A minibinder against the competence regulator YlbF/YmcA

A helical surface that mixes nonpolar side chains with amides and charges poses a double problem: a partner must cover the oily patches while providing for any polar groups it takes out of water. The target here, the YlbF/YmcA control protein of the competence regulator ComK from Bacillota, offered such a surface to a 76-residue helical minibinder. All structures were computed, and every verdict rests on prediction rather than on measured affinity.

Target sequence: MDINKKALELANSIKSSDEFKLMKKSKSQLDKNKNLKRQLDNYIDKKNKLYSNNRIEDASSKLVELNKEYQEFFNLPLVSSYMKSTRDFNNLMEKVYKSIEKELLK

Starting binder: DDFIDALIDLLEEIAKEILKALFGDKTDKIADKFFKDIKEEIKKDDKLSPEEKVEKLFPLFKKYFMIILSIFFSSN

Co-folded model of the target and the binder:
Amino acid sequence: MDINKKALELANSIKSSDEFKLMKKSKSQLDKNKNLKRQLDNYIDKKNKLYSNNRIEDASSKLVELNKEYQEFFNLPLVSSYMKSTRDFNNLMEKVYKSIEKELLK
Amino acid sequence: DDFIDALIDLLEEIAKEILKALFGDKTDKIADKFFKDIKEEIKKDDKLSPEEKVEKLFPLFKKYFMIILSIFFSSN
Repeated sequence: MDINKKALELANSIKSSDEFKLMKKSKSQLDKNKNLKRQLDNYIDKKNKLYSNNRIEDASSKLVELNKEYQEFFNLPLVSSYMKSTRDFNNLMEKVYKSIEKELLK
Repeated sequence: DDFIDALIDLLEEIAKEILKALFGDKTDKIADKFFKDIKEEIKKDDKLSPEEKVEKLFPLFKKYFMIILSIFFSSN
């Protein structure tokens, strides 16, 4: 049995999920608005720099201030909808990894 | 330790396939940094049993994977 092949099959199953598909659809709708896309890309770039240039604990603390700067952006309907879809996908991934952990510790 | 290395490699491969599908190669550098940090953290304490290493590995891996997703999805 090839473990790498099974890992790829799991990844493909995750990509077929409703959560993954909704997240991609929500991102595509957001990307059609050039101003929203630009603001999201700027936010992503700033977060990436925080975690790339700092220890995780320090970056997490600085993220609080960054999120205050973007608070009104997060309330926009298309952005809020996208953020919800990312949280739903993150919840799916948490369940997947927890299930693997549970079976290994049985 | 061969089991732990294989498990870390499996989790990393799953994570990289998902990240590639979502973001292409944009996450490669930070993902490589985080997975290297995970491996070093787990192997640092040679007194841990294999079961204790697995119990430590999954919360740490989930934390770092969720940070990567948070960065590139922009979720709070």

The binder's third helix and tail made most of the contacts, flanked by its first and second helices. Each mutant was built on the running best, initially the starting binder, and replaced it only if it ranked higher. Changed residues always belong to the binder, and the partners they touch to the target.

The first mutant combined Lys62 to Glu with Ser74 to Asp. Lys62 had formed a salt bridge with target Glu94, and Ser74 had rested against Leu40, Tyr43 and Ile44. Predicted affinity stayed about level. Both new carboxylates lay near target acids, Glu62 by Glu94 and Asp74 by Asp41, but a salt bridge from Glu62 to Lys98 may have offset the repulsion.

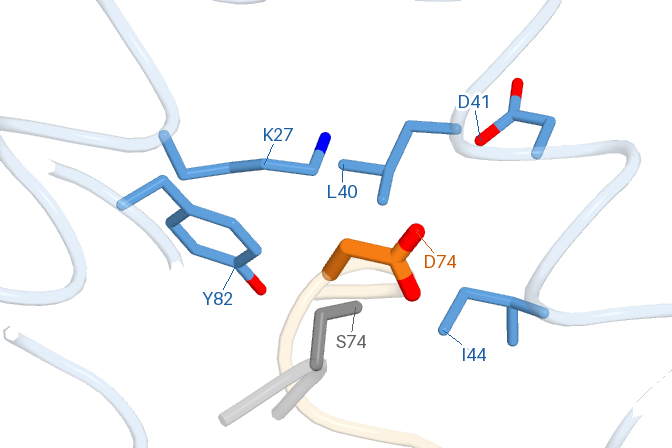
Ser74 to Asp near target Lys27, Leu40, Asp41 and Ile44, with the old binder laid onto the new pose (old side chain gray, new orange, target residues blue). Here and below, any dashes link polar atoms that lie close in one sampled model; the description keeps to bonds found in a majority of the models.

Ile18, in the first helix, lay against target Ala11 and was changed to Val. Versus the running best, this mutant was predicted to bind about equally well. Valine met Ile14 and Phe89 instead, apparently trading one nonpolar contact for others.

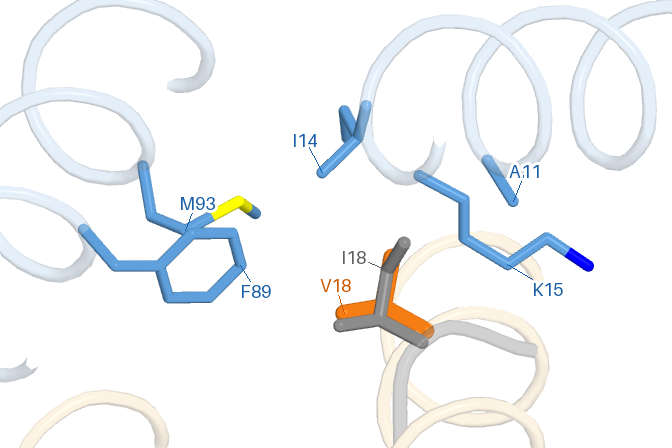
Ile18 to Val, with target Ala11, Ile14 and Phe89.

Ala21 to Val came with Asp45 to Ala. Ala21 had only grazed target Lys15, and Asp45 had no lasting partner. The mutant was much like the running best in predicted binding. Val21 reached Ala11 and Lys15, to no evident benefit, while Ala45 remained off the interface.

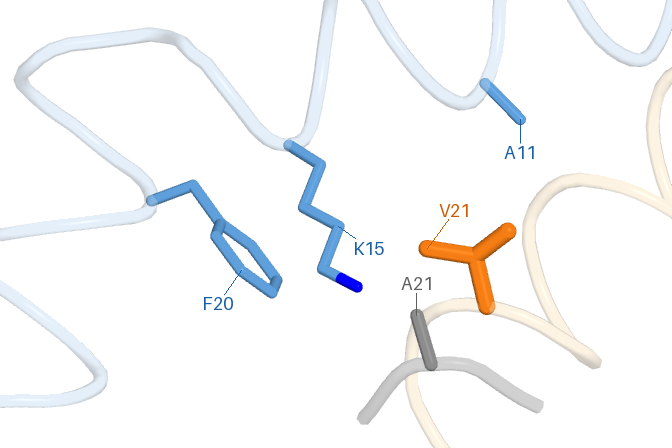
Ala21 to Val, with target Ala11, Lys15 and Phe20.

Phe61 to Leu was paired with Leu69 to Glu, both in the third helix. Phe61 had leaned on target Tyr97, while Leu69 brushed Phe89 and Asn90. The predicted consequence for complex formation was a loss, and no reliable binding geometry emerged. Removing the ring or placing a charge beside a nonpolar patch could each have been responsible.

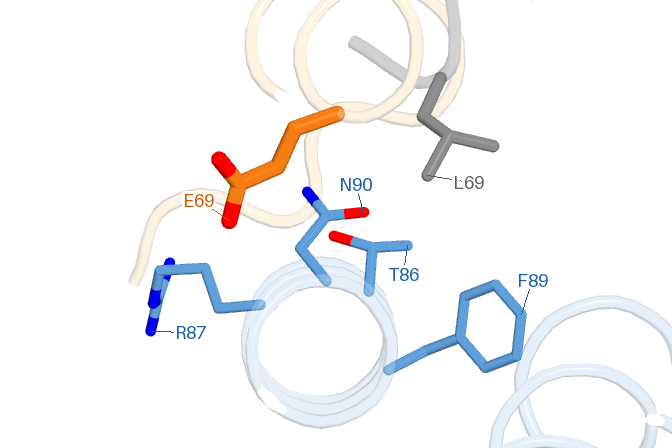
Leu69 to Glu, laid onto the earlier design's pose, near target Phe89 and Asn90.

Ile30, in the second helix, sat against target Tyr51 and became Leu. The binder's modeled hold on the target was essentially unchanged. Leucine only skimmed Asn48, Tyr51 and Ser52, so close packing on that ring seemed dispensable.

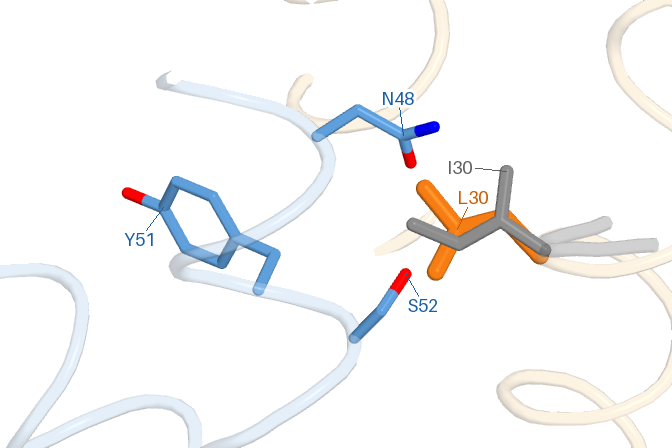
Ile30 to Leu, with target Asn48, Tyr51 and Ser52.

Phe3 to Met accompanied Phe72 to Trp. Phe3 had no persistent target contact, and Phe72 lightly touched Ile44 and Asn48. When the pair was modeled, the complex was destabilized, and the binder could not be placed with confidence. The larger indole may have crowded the interface, or Phe3 may have supported the binder's fold.

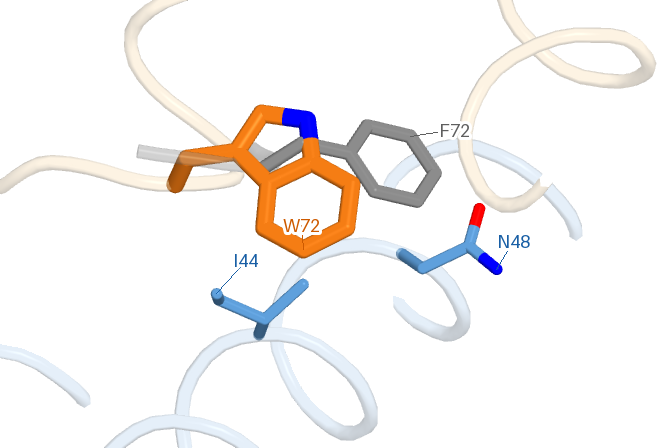
Phe72 to Trp, with target Ile44 and Asn48.

Phe34, which packed against target Ile56, was changed to Leu. Predicted affinity remained near parity. Leucine kept the contact, suggesting that an aliphatic group could stand in for the ring.

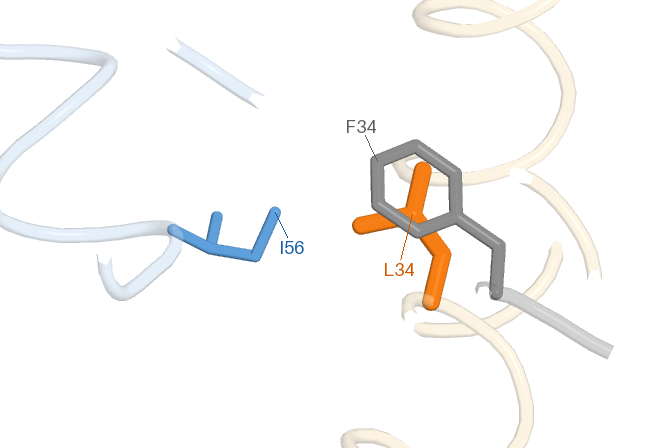
Phe34 to Leu, with target Ile56.

Glu17, at the fringe of target Ala11, was changed to Ile. Versus the running best, this mutant was predicted to bind better, and it was carried forward. Isoleucine settled against Asn4, Ala7 and Leu8, a largely nonpolar patch that probably suited a hydrocarbon better than a water-seeking carboxylate. Contacts also shifted elsewhere, and the backbone of binder Phe58 gained a hydrogen bond to target Tyr97.

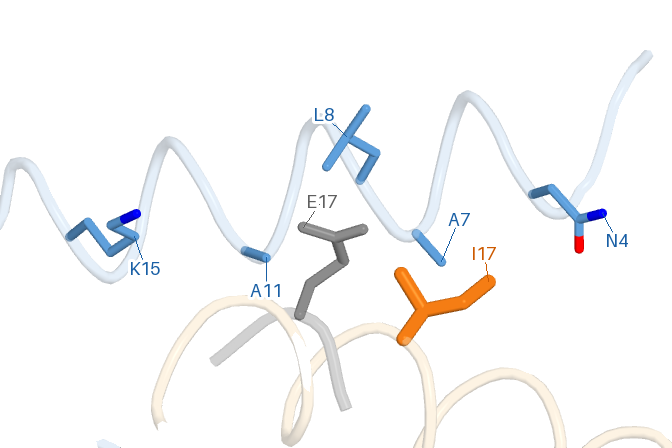
Glu17 to Ile, with target Asn4, Ala7, Leu8 and Ala11.

Ile71, nestled against target Lys47, Asn48 and Tyr51, was changed to His. The mutant was a weaker predicted binder than the running best. Histidine hydrogen-bonded to Asn48, but packing on Lys47 and Tyr51 vanished and the pose shifted. The polar bond was apparently poor compensation for the nonpolar fit.

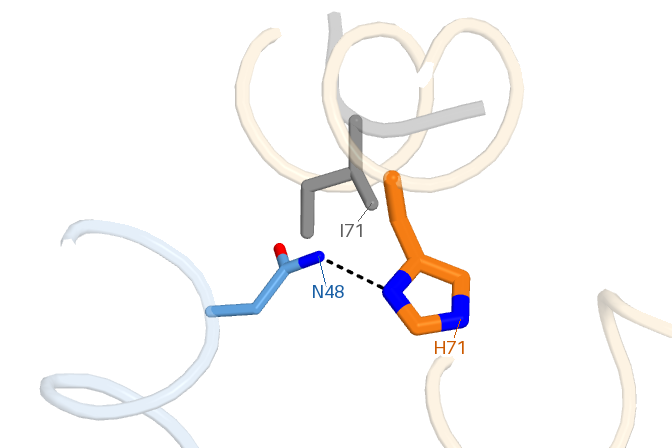
Ile71 to His beside target Asn48, with the old binder laid onto the new pose.

In the tail, Ser75 became Asn. In the running best, serine hydrogen-bonded to target Thr86 and Asn90 and, through its backbone, to Lys47. The expected effect on complex formation was a loss. Asparagine kept the bonds to Lys47 and Thr86 but missed Asn90, perhaps because the longer amide fitted the polar niche less well.

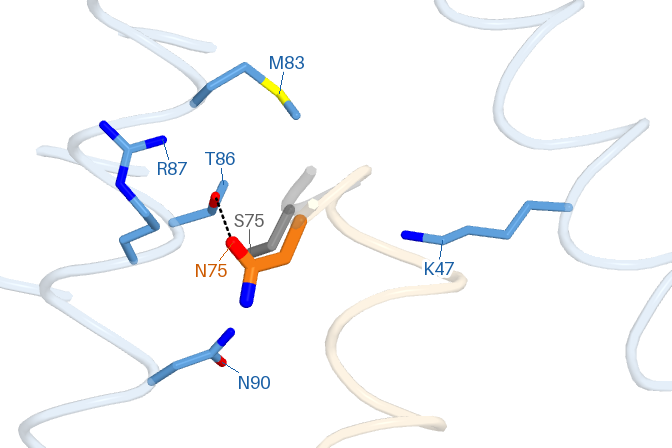
Ser75 to Asn, with target Lys47, Thr86 and Asn90.

Ala21 to Met was combined with Ile67 to Tyr. The Ala21 backbone had by then acquired a hydrogen bond to target Lys15, and Ile67 touched both Tyr51 and Ile56. The binder's predicted hold weakened. Met21 packed on Ala11 and Lys15 without that bond, and Tyr67 retained only Ile56. Either larger side chain could have disturbed the fit.

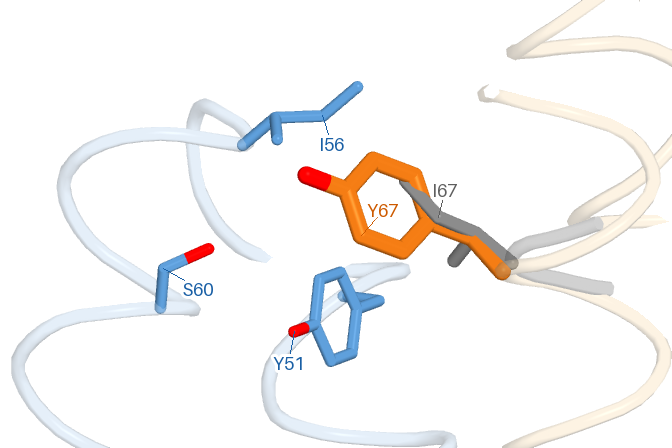
Ile67 to Tyr, with target Tyr51, Ile56 and Ser60.

Ser75, with its bonds to target Lys47, Thr86 and Asn90, was next changed to Tyr. When this was modeled, the complex was destabilized. The ring lay against Ile44 and the serine's bonds were gone, as was the packing of binder Asn76 on target Phe74 and Met83. The tail had probably moved to accommodate the bulk.

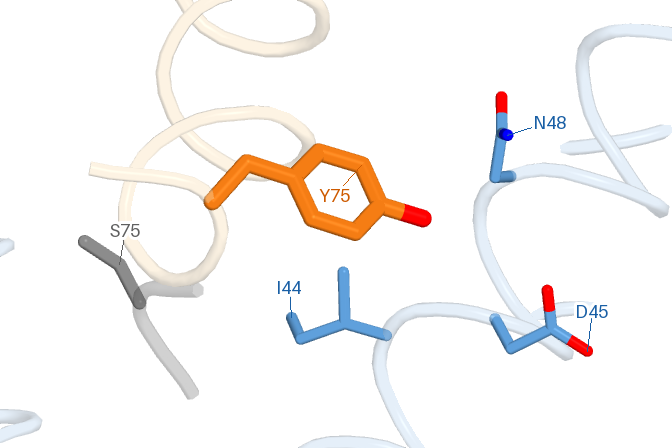
Ser75 to Tyr near target Ile44, Asp45 and Asn48, with the old binder laid onto the new pose.

Phe65 to Leu came with Ser70 to Asp. Phe65 had covered target Met93, while Ser70 bonded to Lys47 through both backbone and hydroxyl. Predicted affinity fell. Asp70 formed a salt bridge with Lys47, but Leu65 touched Tyr97 in place of Met93. This mutant alone could not apportion the cost.

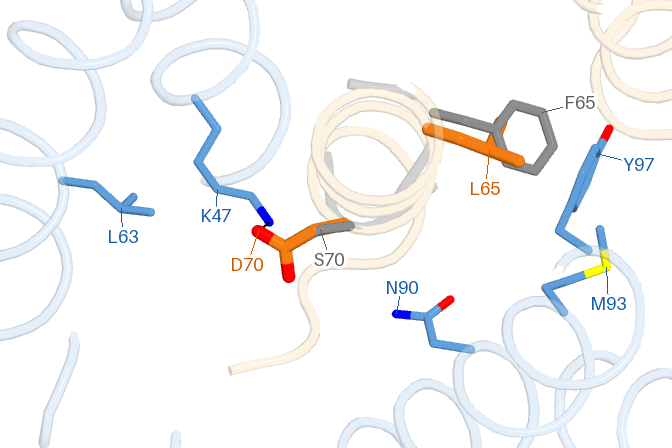
Phe65 to Leu and Ser70 to Asp, with target Lys47, Met93 and Tyr97.

Another mutant changed Ser75, the partner of target Lys47, Thr86 and Asn90, to Leu. Versus the running best, it was predicted to bind worse. Leucine, whose side chain cannot hydrogen-bond, found no steady partner. All three replacements were larger than serine and lost Asn90, suggesting a niche suited to a small hydroxyl.

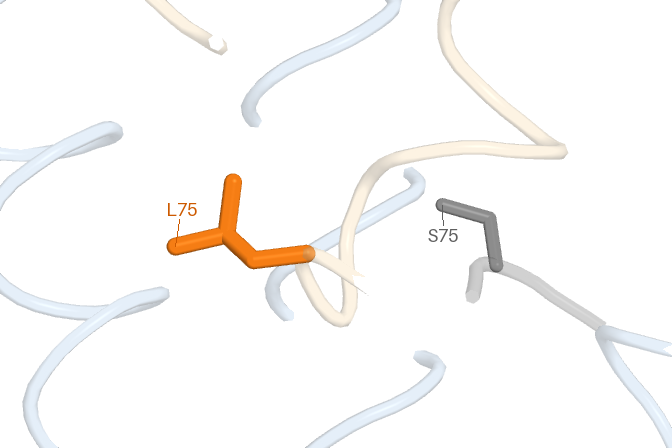
Ser75 to Leu, with the old binder laid onto the new pose and no target residue near enough to draw.

Ser70 to Asp was then made alone, at the contact with target Lys47. The mutant scarcely differed from the running best in predicted binding. Aspartate kept the backbone bond to Lys47 and hydrogen-bonded to Asn90. This tolerance implicated Phe65 to Leu, alone or in combination, in the earlier loss.

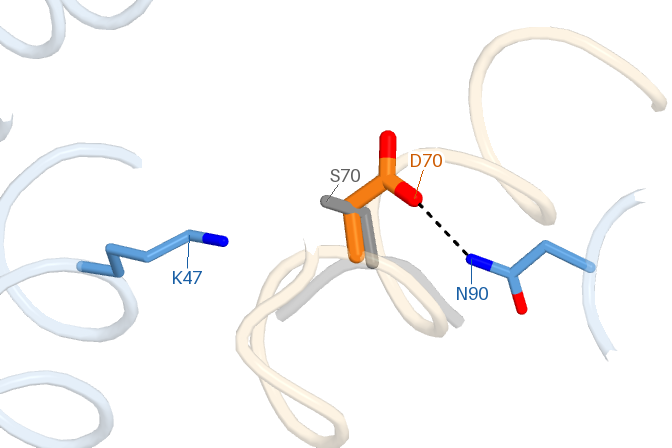
Ser70 to Asp, with target Lys47 and Asn90.

Phe34, now spanning target Tyr51 and Ile56, was changed to Thr. The computed consequence for complex formation was a loss. Threonine held neither partner, and binder Ile30 and Lys33 lost their packing on Tyr51 and Ser52. Since leucine had been tolerated earlier, the position probably needed nonpolar reach more than aromaticity.

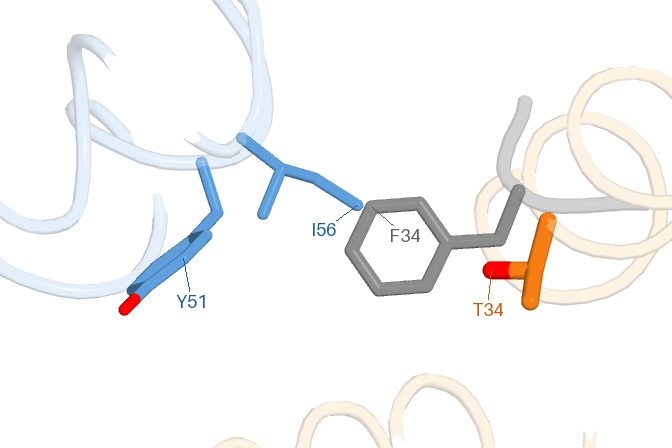
Phe34 to Thr, with target Tyr51 and Ile56.

Ile30, still against target Tyr51, became Ser. The binder's modeled hold was weaker. Serine merely grazed Asn48, and the tail lost contacts with Leu40, Tyr43 and Lys47. Leucine had also drawn back from Tyr51, without penalty, so the likelier cause was lost hydrophobic bulk, which may have braced the binder's own helices.

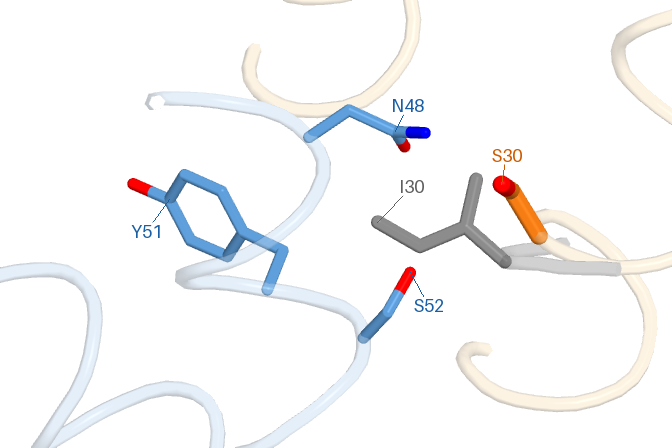
Ile30 to Ser, with target Asn48, Tyr51 and Ser52.

Phe58, which touched target Tyr97, Glu101, Leu104 and Leu105, was changed to Leu. When this was modeled, the complex was stabilized, and the mutant became the running best. Leucine kept the backbone bond to Tyr97 but packed only on Leu104 and Leu105. The contacts did not explain the gain, though a smaller side chain may have fitted more easily.

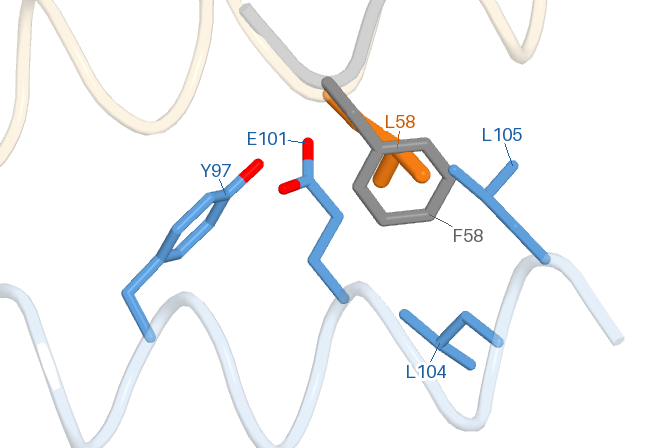
Phe58 to Leu, with target Tyr97, Glu101, Leu104 and Leu105.

Ala21 to Val was then paired with Lys62 to Gly. Ala21 had its backbone bond to target Lys15, while Lys62 packed on Glu94 and Tyr97 and formed a salt bridge with Glu94. Predicted affinity rose, and both changes were kept. Val21 packed on Ala11 and Lys15, whereas Gly62 barely reached Tyr97. Valine had appeared in a neutral pair on the starting binder, but neither change was tested alone, so neither could take the credit.

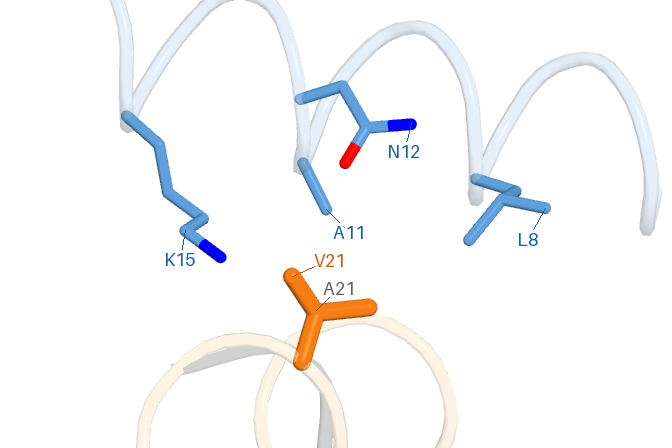
Ala21 to Val, with target Leu8, Ala11, Asn12 and Lys15.

That mutant was the best overall. Carrying Glu17 to Ile, Ala21 to Val, Phe58 to Leu and Lys62 to Gly, it ranked far above the starting binder and had a confidently predicted interface.

Final binder: DDFIDALIDLLEEIAKIILKVLFGDKTDKIADKFFKDIKEEIKKDDKLSPEEKVEKLLPLFGKYFMIILSIFFSSN

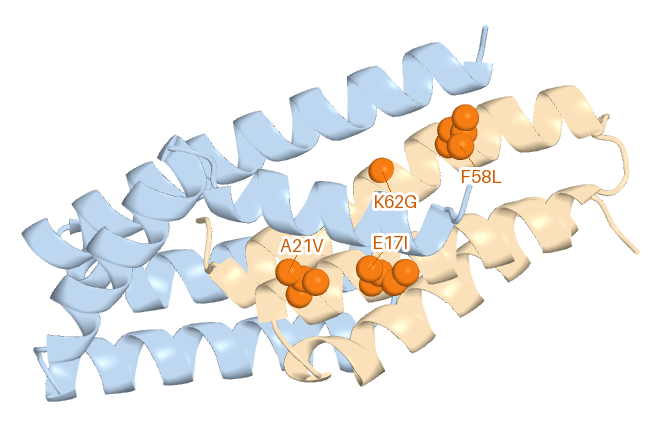
The final complex, with the target pale blue, the binder pale orange and the side chains differing from the start as orange spheres.

For this target, the predictions favored nonpolar side chains of fitting size: Ile at binder position 17 against target Ala7 and Leu8, Leu at 58 against Leu104 and Leu105, and Ile71 with substantial hydrophobic residues at 30 and 34 around Tyr51 and Ile56. Paired changes gave more tentative support to Val21, and to keeping Phe61 on Tyr97, Phe65 on Met93 and Ile67 on Tyr51. Among the binder's polar contacts, the predictions favored Ser75 bonded to target Lys47, Thr86 and Asn90, accepted Ser or Asp at 70, and did not require the salt bridge to Glu94. They argued against larger residues at 75, histidine at 71, and small polar residues at 30 or 34.